The target is the bacterial twitching motility protein PilT.

Target sequence: MRMLLDTHILLWTLSEDPKLSSKARKLIENAAEIYISAATFWEISIKVGLGKLTVDLDEIREYCLESGFVELPITPEHAIAVKDLEHHHKDPFDRLIIATAISEPMKLLTADPQVAQYTSLAILV

Starting nanobody, numbered sequentially along the chain: QLQLVESGGGLVQAGGSMRLSCAASRNDGVRYMGWHRQAPGKQRELVAKIASRNIYYADSVKGRFTISRDNTKNTVYLQMNSLKVEDTAVYYCAAFSISDLRRYWGQGTQVTVSS

Co-folded model of the target and the binder:
Amino acid sequence: MRMLLDTHILLWTLSEDPKLSSKARKLIENAAEIYISAATFWEISIKVGLGKLTVDLDEIREYCLESGFVELPITPEHAIAVKDLEHHHKDPFDRLIIATAISEPMKLLTADPQVAQYTSLAILV
Amino acid sequence: QLQLVESGGGLVQAGGSMRLSCAASRNDGVRYMGWHRQAPGKQRELVAKIASRNIYYADSVKGRFTISRDNTKNTVYLQMNSLKVEDTAVYYCAAFSISDLRRYWGQGTQVTVSS
């Protein structure tokens, strides 16, 4: 099963954060492939630049690769699919990640109930 | 929250040897440690790093420098042999902490290689 992580799930996984549920830990451990979208790196980069998050993104990328996570580039198909999403919320990064999951397709691991409203591919953890 | 303290720098003749040490204030959650250096007028560059699985050396120091780590003391060492004038720089210890996903730096220690 191919699994896409949303941004919070990625950060909690890498940092071994207690906020990461046991359900999420088991799903990540058992997944055949874990994917990280370029949109996640972009979102984190913006938050770092604004001072809303203090992390070293180059180190995070290296840690993802060492953990066996697969980088997923943004494609026009991902971007175009955003137009077809319902409007449950406004976060453009979440919307792109959701559209990515739908168009690939992949399961999407999220702790955000709003994200889970978009698709049965979302696994709320 | 993670503090790094370098020691061991100073003046040395070309062809000589020097050992740098870096002690970390905590052991938990340190993914890897390493050494960078910054020569006058140049950008800081990675010299060596050590993680649980891998050791890396910059081409310019390969064969001359050896990095090692004592996890019981949270200390990383850089053994520098066959030193050259171009090795003159401020050497910075670096560590990556998984608990907050940040790279931490020491204050730096001057290494000066005289001809």

Binding was never measured; every structure and outcome described here is a computed prediction.

In the mutant combining Lys49 to Arg and Ile98 to Trp, predicted recognition of the target was far poorer than in the starting design. The binder's Lys49, in CDR2, had formed a salt bridge with target Glu62, while its Ile98, in CDR3, had rested against target Glu16 and Tyr63. The mutant could not be placed reliably. Both replacements were larger, so crowding was plausible, but neither could be blamed alone.

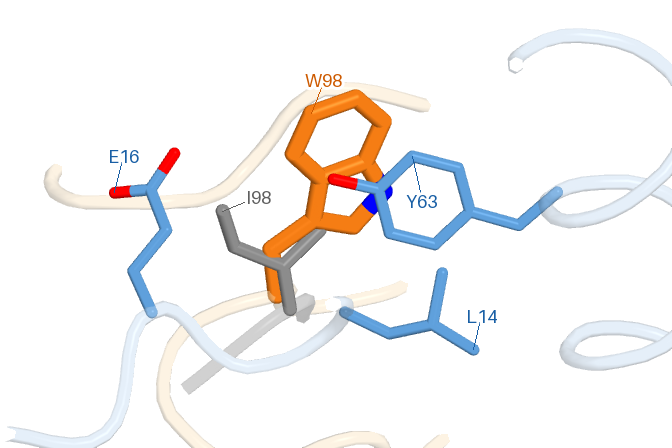
Ile98 to Trp overlaid on the earlier pose, with the old side chain gray, the new one orange and target Leu14, Glu16 and Tyr63 blue. These views use one predicted model apiece and draw its polar contacts as dashes; the discussion ignores those that don't recur across predictions.

Carrying Arg31 to Thr, Ile98 to Tyr and Arg103 to Asn, the binder was predicted to be severely impaired relative to the starting design. Its Arg31, in CDR1, had paired with target Glu66, and its Arg103, in CDR3, with target Asp56 and Glu59. No dependable complex emerged, possibly because these acidic residues had lost positively charged partners.

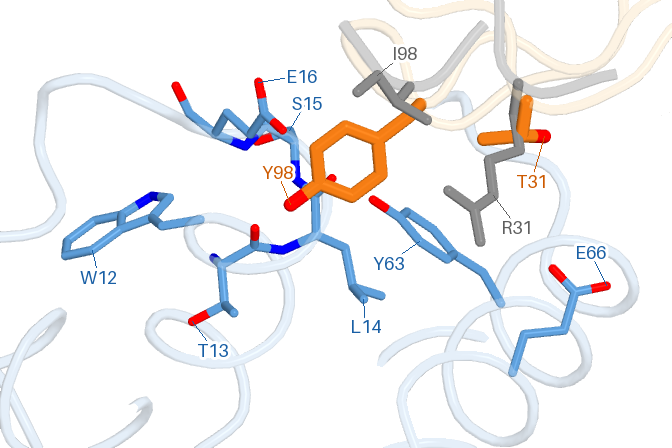
Ile98 to Tyr and Arg31 to Thr overlaid on the earlier pose, near target Glu16, Tyr63 and Glu66.

With Ala51 to Arg, Ser99 to Arg and Arg103 to Lys, the interface was predicted to bind better than the starting one. In CDR2, Ala51 had made no steady contact, whereas Arg51 formed a salt bridge with target Glu66. In CDR3, Ser99 had only grazed target Ser15, whereas Arg99 paired with target Glu16. The shorter Lys103 kept the bridge to target Glu59 but not to Asp56. Added positive charge probably suited this acidic surface, and all three substitutions were carried forward in the best design so far.

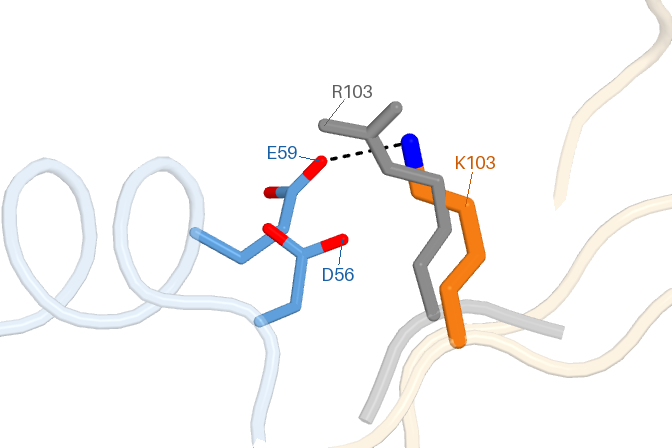
Arg103 to Lys beside target Asp56 and Glu59.

In the Leu101 to Val and Lys103 to Tyr mutant, computed recognition was far poorer than in the best design so far. Leu101 of CDR3 had nestled among target Leu11, Leu14, Ser15, Val55 and Ile60, with a backbone hydrogen bond to the backbone of Asp56. The mutant's position was uncertain, but valine may have underfilled this largely hydrophobic pocket, and tyrosine offered no charge to target Glu59.

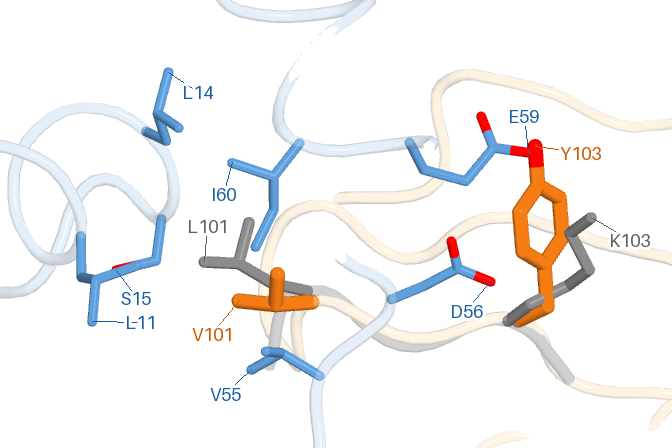
Leu101 to Val and Lys103 to Tyr overlaid on the earlier pose, near target Leu14, Val55 and Glu59.

Carrying Ile98 to Met and Arg99 to Ser, the binder was greatly impaired in predicted binding. Its Met98 still met target Tyr63 but touched Leu14 in place of Glu16. Its Ser99 gave up the salt bridge to target Glu16, and its Arg31 lost the one to target Glu66. The new hydrophobic contact apparently did not make up for the missing charge pairs.

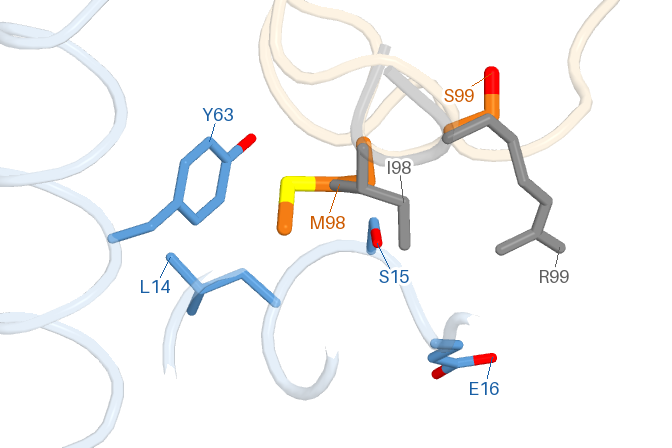
Ile98 to Met and Arg99 to Ser beside target Leu14, Ser15, Glu16 and Tyr63.

With Leu101 to Ile and Arg102 to His, the interface was expected to bind far worse. The binder's Leu101 had occupied the hydrophobic pocket, and its Arg102 had leaned on target Thr54; the mutant had no trustworthy placement. Isoleucine matches leucine in size but branches nearer the backbone, so the pocket may have been sensitive to shape, although the histidine could also have been responsible.

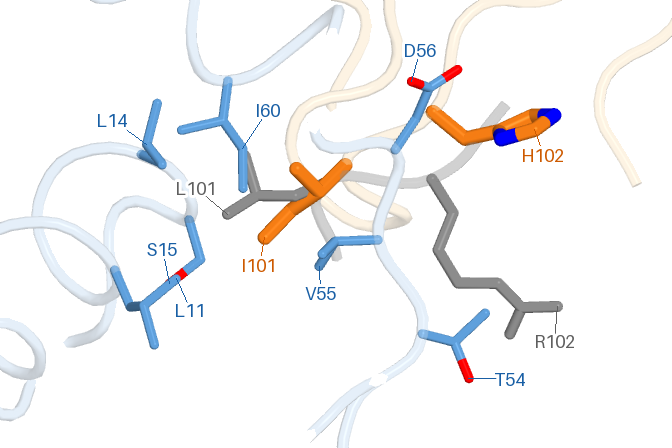
Leu101 to Ile and Arg102 to His beside target Leu11, Leu14, Thr54 and Ile60.

In the Tyr32 to Leu and Phe96 to Tyr mutant, predicted recognition was far poorer. Tyr32 of CDR1 and Phe96 of CDR3 had both lain against target Glu59, the tyrosine also hydrogen bonding to it. Leucine could not make that bond, and the added hydroxyl at position 96 may have fitted badly. Without a reliable complex, the cause remained open.

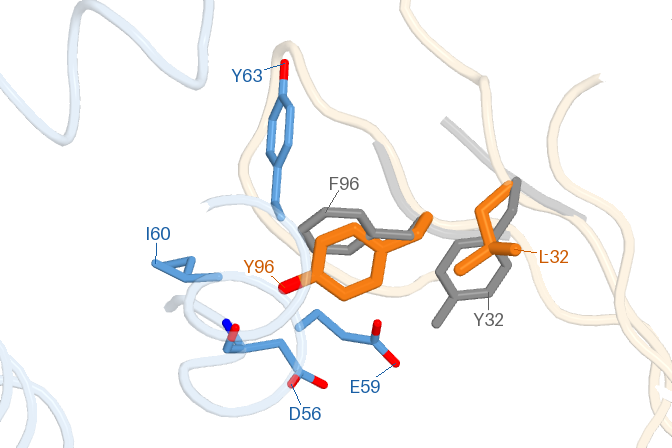
Phe96 to Tyr and Tyr32 to Leu overlaid on the earlier pose, near target Glu59, Ile60 and Tyr63.

Carrying Arg31 to Thr and Arg51 to Trp, the binder was predicted to be severely impaired. Both arginines had formed salt bridges with target Glu66, and Arg31 had also touched target Tyr63. No clear binding mode emerged, perhaps because the neutral replacements left that glutamate without a countercharge.

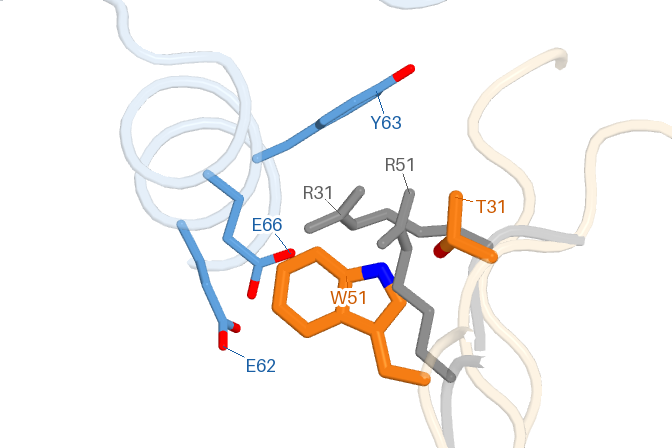
Arg51 to Trp and Arg31 to Thr overlaid on the earlier pose, near target Glu62, Tyr63 and Glu66.

With Ile98 to Thr and Lys103 to Arg, the interface was computed to bind worse. The binder's smaller Thr98 kept contact with target Tyr63 but no longer reached Glu16. Its Arg103 bridged target Asp56 as well as Glu59, so an additional salt bridge did not guarantee a better prediction.

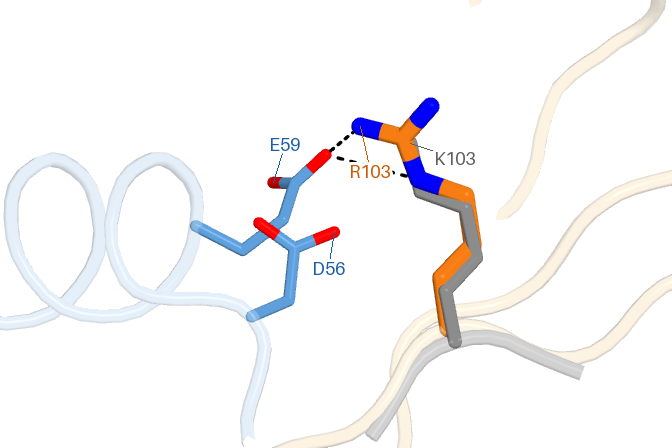
Lys103 to Arg beside target Asp56 and Glu59.

In the Tyr32 to Ile, Lys49 to Asn and Leu101 to Asp mutant, predicted recognition was far poorer. The substitutions removed the hydroxyl that had bonded to target Glu59, the charge that had paired with target Glu62 and the leucine that had filled the pocket. The mutant could not be positioned with confidence. Burying aspartate among hydrophobic side chains is costly and probably contributed.

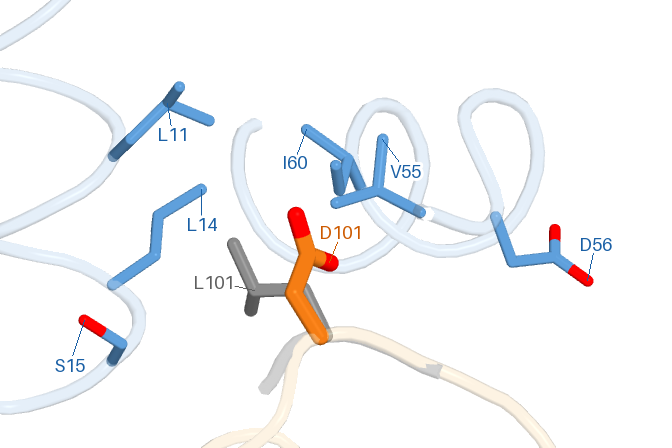
Leu101 to Asp overlaid on the earlier pose, near target Leu11, Leu14, Val55 and Ile60.

Carrying Phe96 to His and Lys103 to Asn, the binder was greatly impaired in modelled binding. Both original side chains had pressed against target Glu59, with the lysine supplying a salt bridge. The new arrangement was uncertain, but a more polar ring and a short, neutral amide may have weakened packing and charge pairing together.

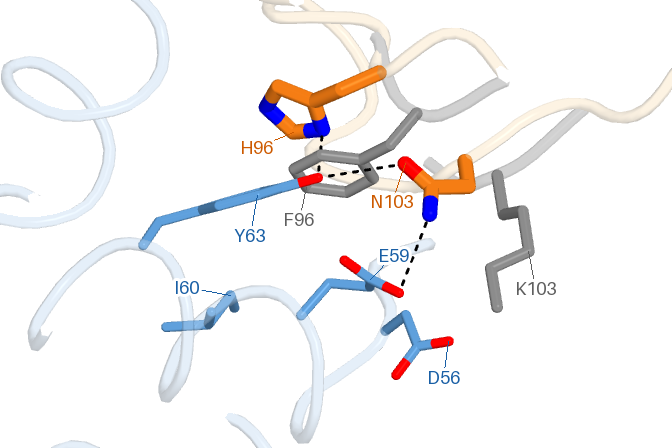
Phe96 to His and Lys103 to Asn beside target Asp56, Glu59, Ile60 and Tyr63.

With Ile98 to Tyr and Asp100 to Gln, the interface was predicted to bind about as well as that of the best design so far. The binder's Tyr98 retained target Glu16 and Tyr63 and added Ser15, while its Gln100, like the aspartate, only brushed target Thr54 and Val55. Binder Leu101 also gained contact with target Tyr63, and binder Arg102 with target Val55. The extra packing brought no clear benefit, and neither substitution was kept.

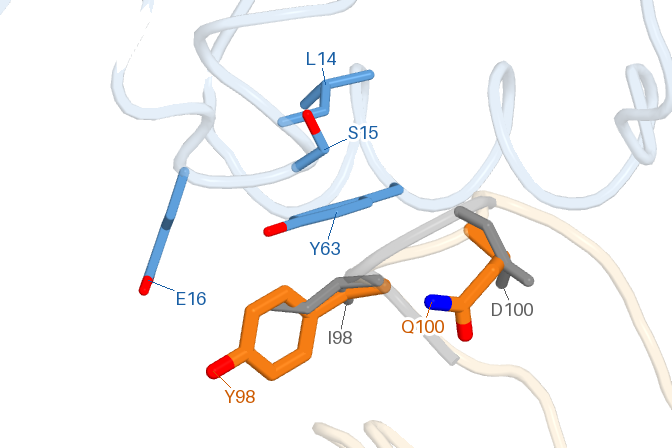
Ile98 to Tyr and Asp100 to Gln, with target Leu14, Ser15, Glu16 and Tyr63.

In the Arg31 to Val and Arg102 to Met mutant, computed recognition was poorer. The binder's Val31 still touched target Tyr63 but could not bridge to Glu66, and its Met102 reached target Val55 as well as Thr54. Binder Phe96 gained target Ile60, while binder Ile98 lost target Glu16. Removing positive charge may have outweighed the added hydrophobic contact.

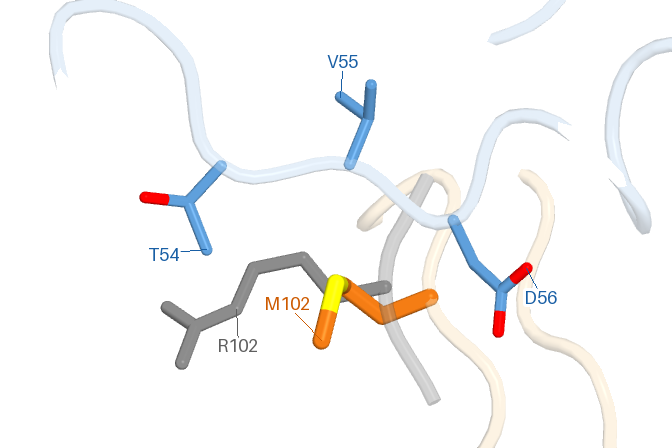
Arg102 to Met beside target Thr54, Val55 and Asp56.

Carrying Arg31 to Phe and Arg102 to Thr, the binder was predicted to be severely impaired. Its Arg31 had engaged target Tyr63 and Glu66, and its Arg102 target Thr54. Loss of positive charge was again a possible cause, but no reliable structure was available to explain why this pair fared so badly.

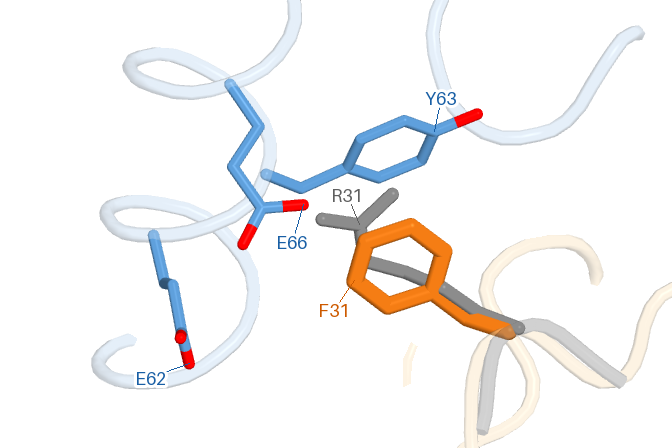
Arg31 to Phe overlaid on the earlier pose, near target Glu62, Tyr63 and Glu66.

With Ile98 to Tyr, Arg99 to Trp and Arg102 to Asn, the interface was expected to bind worse. The binder's Tyr98 preserved contact with target Glu16 and Tyr63, but its Trp99 merely skimmed target Ser15 and Glu16, without the salt bridge. Its Asn102 met target Val55 in place of Thr54. Since Tyr98 had been tolerated alongside Gln100, the lost arginines were the likelier cause.

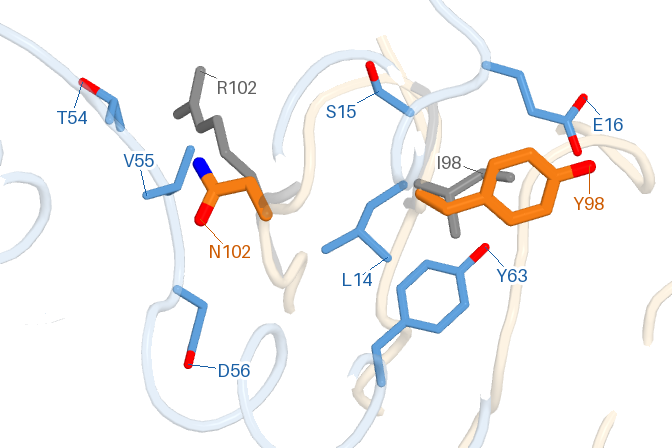
Ile98 to Tyr and Arg102 to Asn beside target Glu16, Thr54, Val55 and Tyr63.

In the Tyr32 to Ser and Asn54 to Arg mutant, predicted recognition was better. The binder's Ser32 lost the tyrosine's hydrogen bond and scarcely reached target Glu59, but its Lys49 gained a salt bridge to that glutamate. In CDR2, Asn54 had lacked a steady contact, and Arg54 lightly touched target Glu66. The serine may have made room for the lysine while the arginine added favorable charge. Both substitutions joined the best design so far.

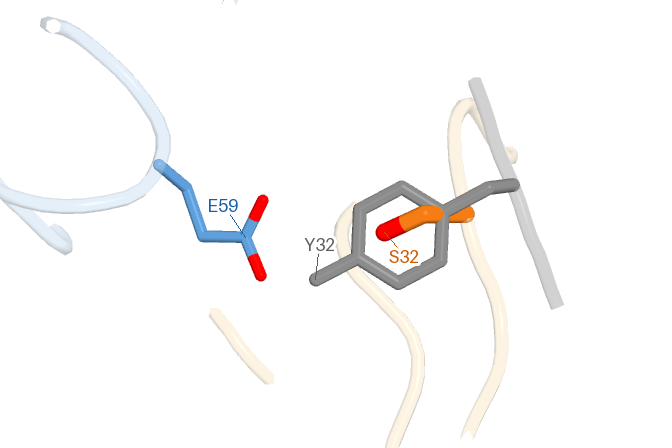
Tyr32 to Ser beside target Glu59.

Carrying Arg31 to Tyr and Ile98 to Thr, the binder was improved in predicted binding over that design. Its Tyr31 lay against target Tyr63 and Glu66 without the former salt bridge, and its Thr98 kept target Tyr63 but released Glu16. Binder Phe96 gained contact with target Ile60 and Tyr63, while binder Lys103 lost a bridge to target Asp56 that came and went between models. Thr98 had earlier appeared in a poorer mutant, so any packing benefit probably depended on its neighbors. Both substitutions were carried forward.

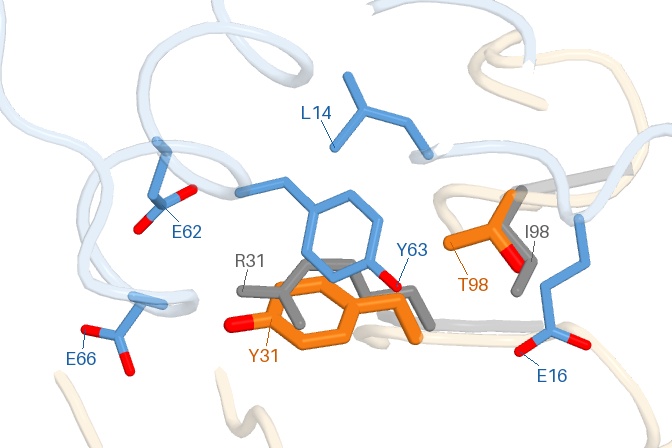
Ile98 to Thr and Arg31 to Tyr beside target Glu16, Tyr63 and Glu66.

With Lys49 to Tyr and Arg102 to Gln, the interface was predicted to bind far worse than that of the best design so far. The binder's Lys49 had bridged target Glu59 and Glu62, and its Arg102 had rested on target Thr54. No convincing complex was obtained, plausibly because both substitutions withdrew positive charge from an acidic site.

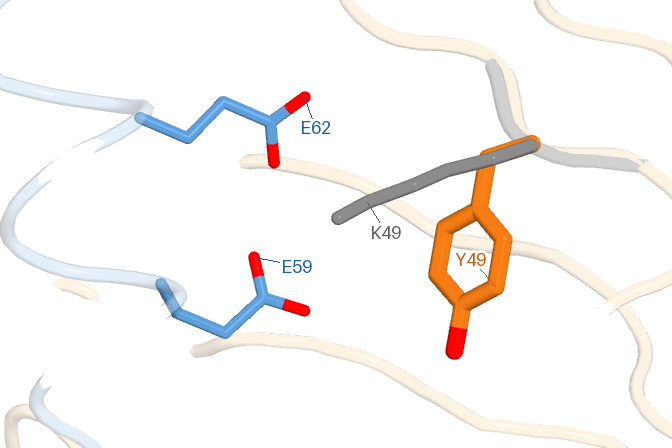
Lys49 to Tyr overlaid on the earlier pose, near target Glu59 and Glu62.

The best design overall combined Arg31 to Tyr, Tyr32 to Ser, Ala51 to Arg, Asn54 to Arg, Ile98 to Thr, Ser99 to Arg and Arg103 to Lys. Its interface was modelled with confidence, and it was predicted to bind far better than the starting nanobody.

Final sequence: QLQLVESGGGLVQAGGSMRLSCAASRNDGVYSMGWHRQAPGKQRELVAKIRSRRIYYADSVKGRFTISRDNTKNTVYLQMNSLKVEDTAVYYCAAFSTRDLRKYWGQGTQVTVSS

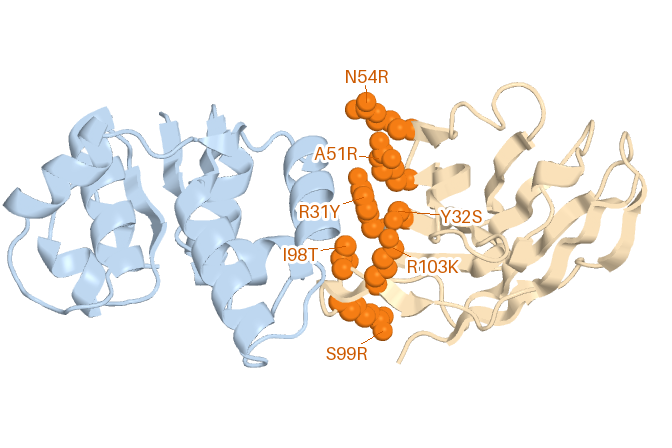
The final complex, with the target pale blue, the binder pale orange and the side chains that differ from the start as orange spheres.

The predictions favored a binder that combined hydrophobic packing with positive charges facing the target's acidic helix. Binder Leu101 filled the pocket lined by target Leu11, Leu14, Val55 and Ile60, while binder Phe96, Tyr31 and Thr98 gathered around target Tyr63. Among the binder's basic residues, Lys49 paired with target Glu59 and Glu62, Arg51 with target Glu62 and Glu66, Arg54 with target Glu66, and Lys103 with target Glu59. Binder position 32 accepted a small side chain, and position 98 accepted several kinds, depending on context. Binder Arg99 was retained but had no steady contact in the final model.

The predictions argued against replacing the binder's Leu101, even conservatively, or its Phe96, Lys49 or Arg102, and against a neutral residue at position 103. Every such mutant fared worse, although each carried other substitutions too. Giving up positive charge was generally disfavored, and the only exception was the mutant with Tyr31 and Thr98, in which aromatic packing against the target helix increased.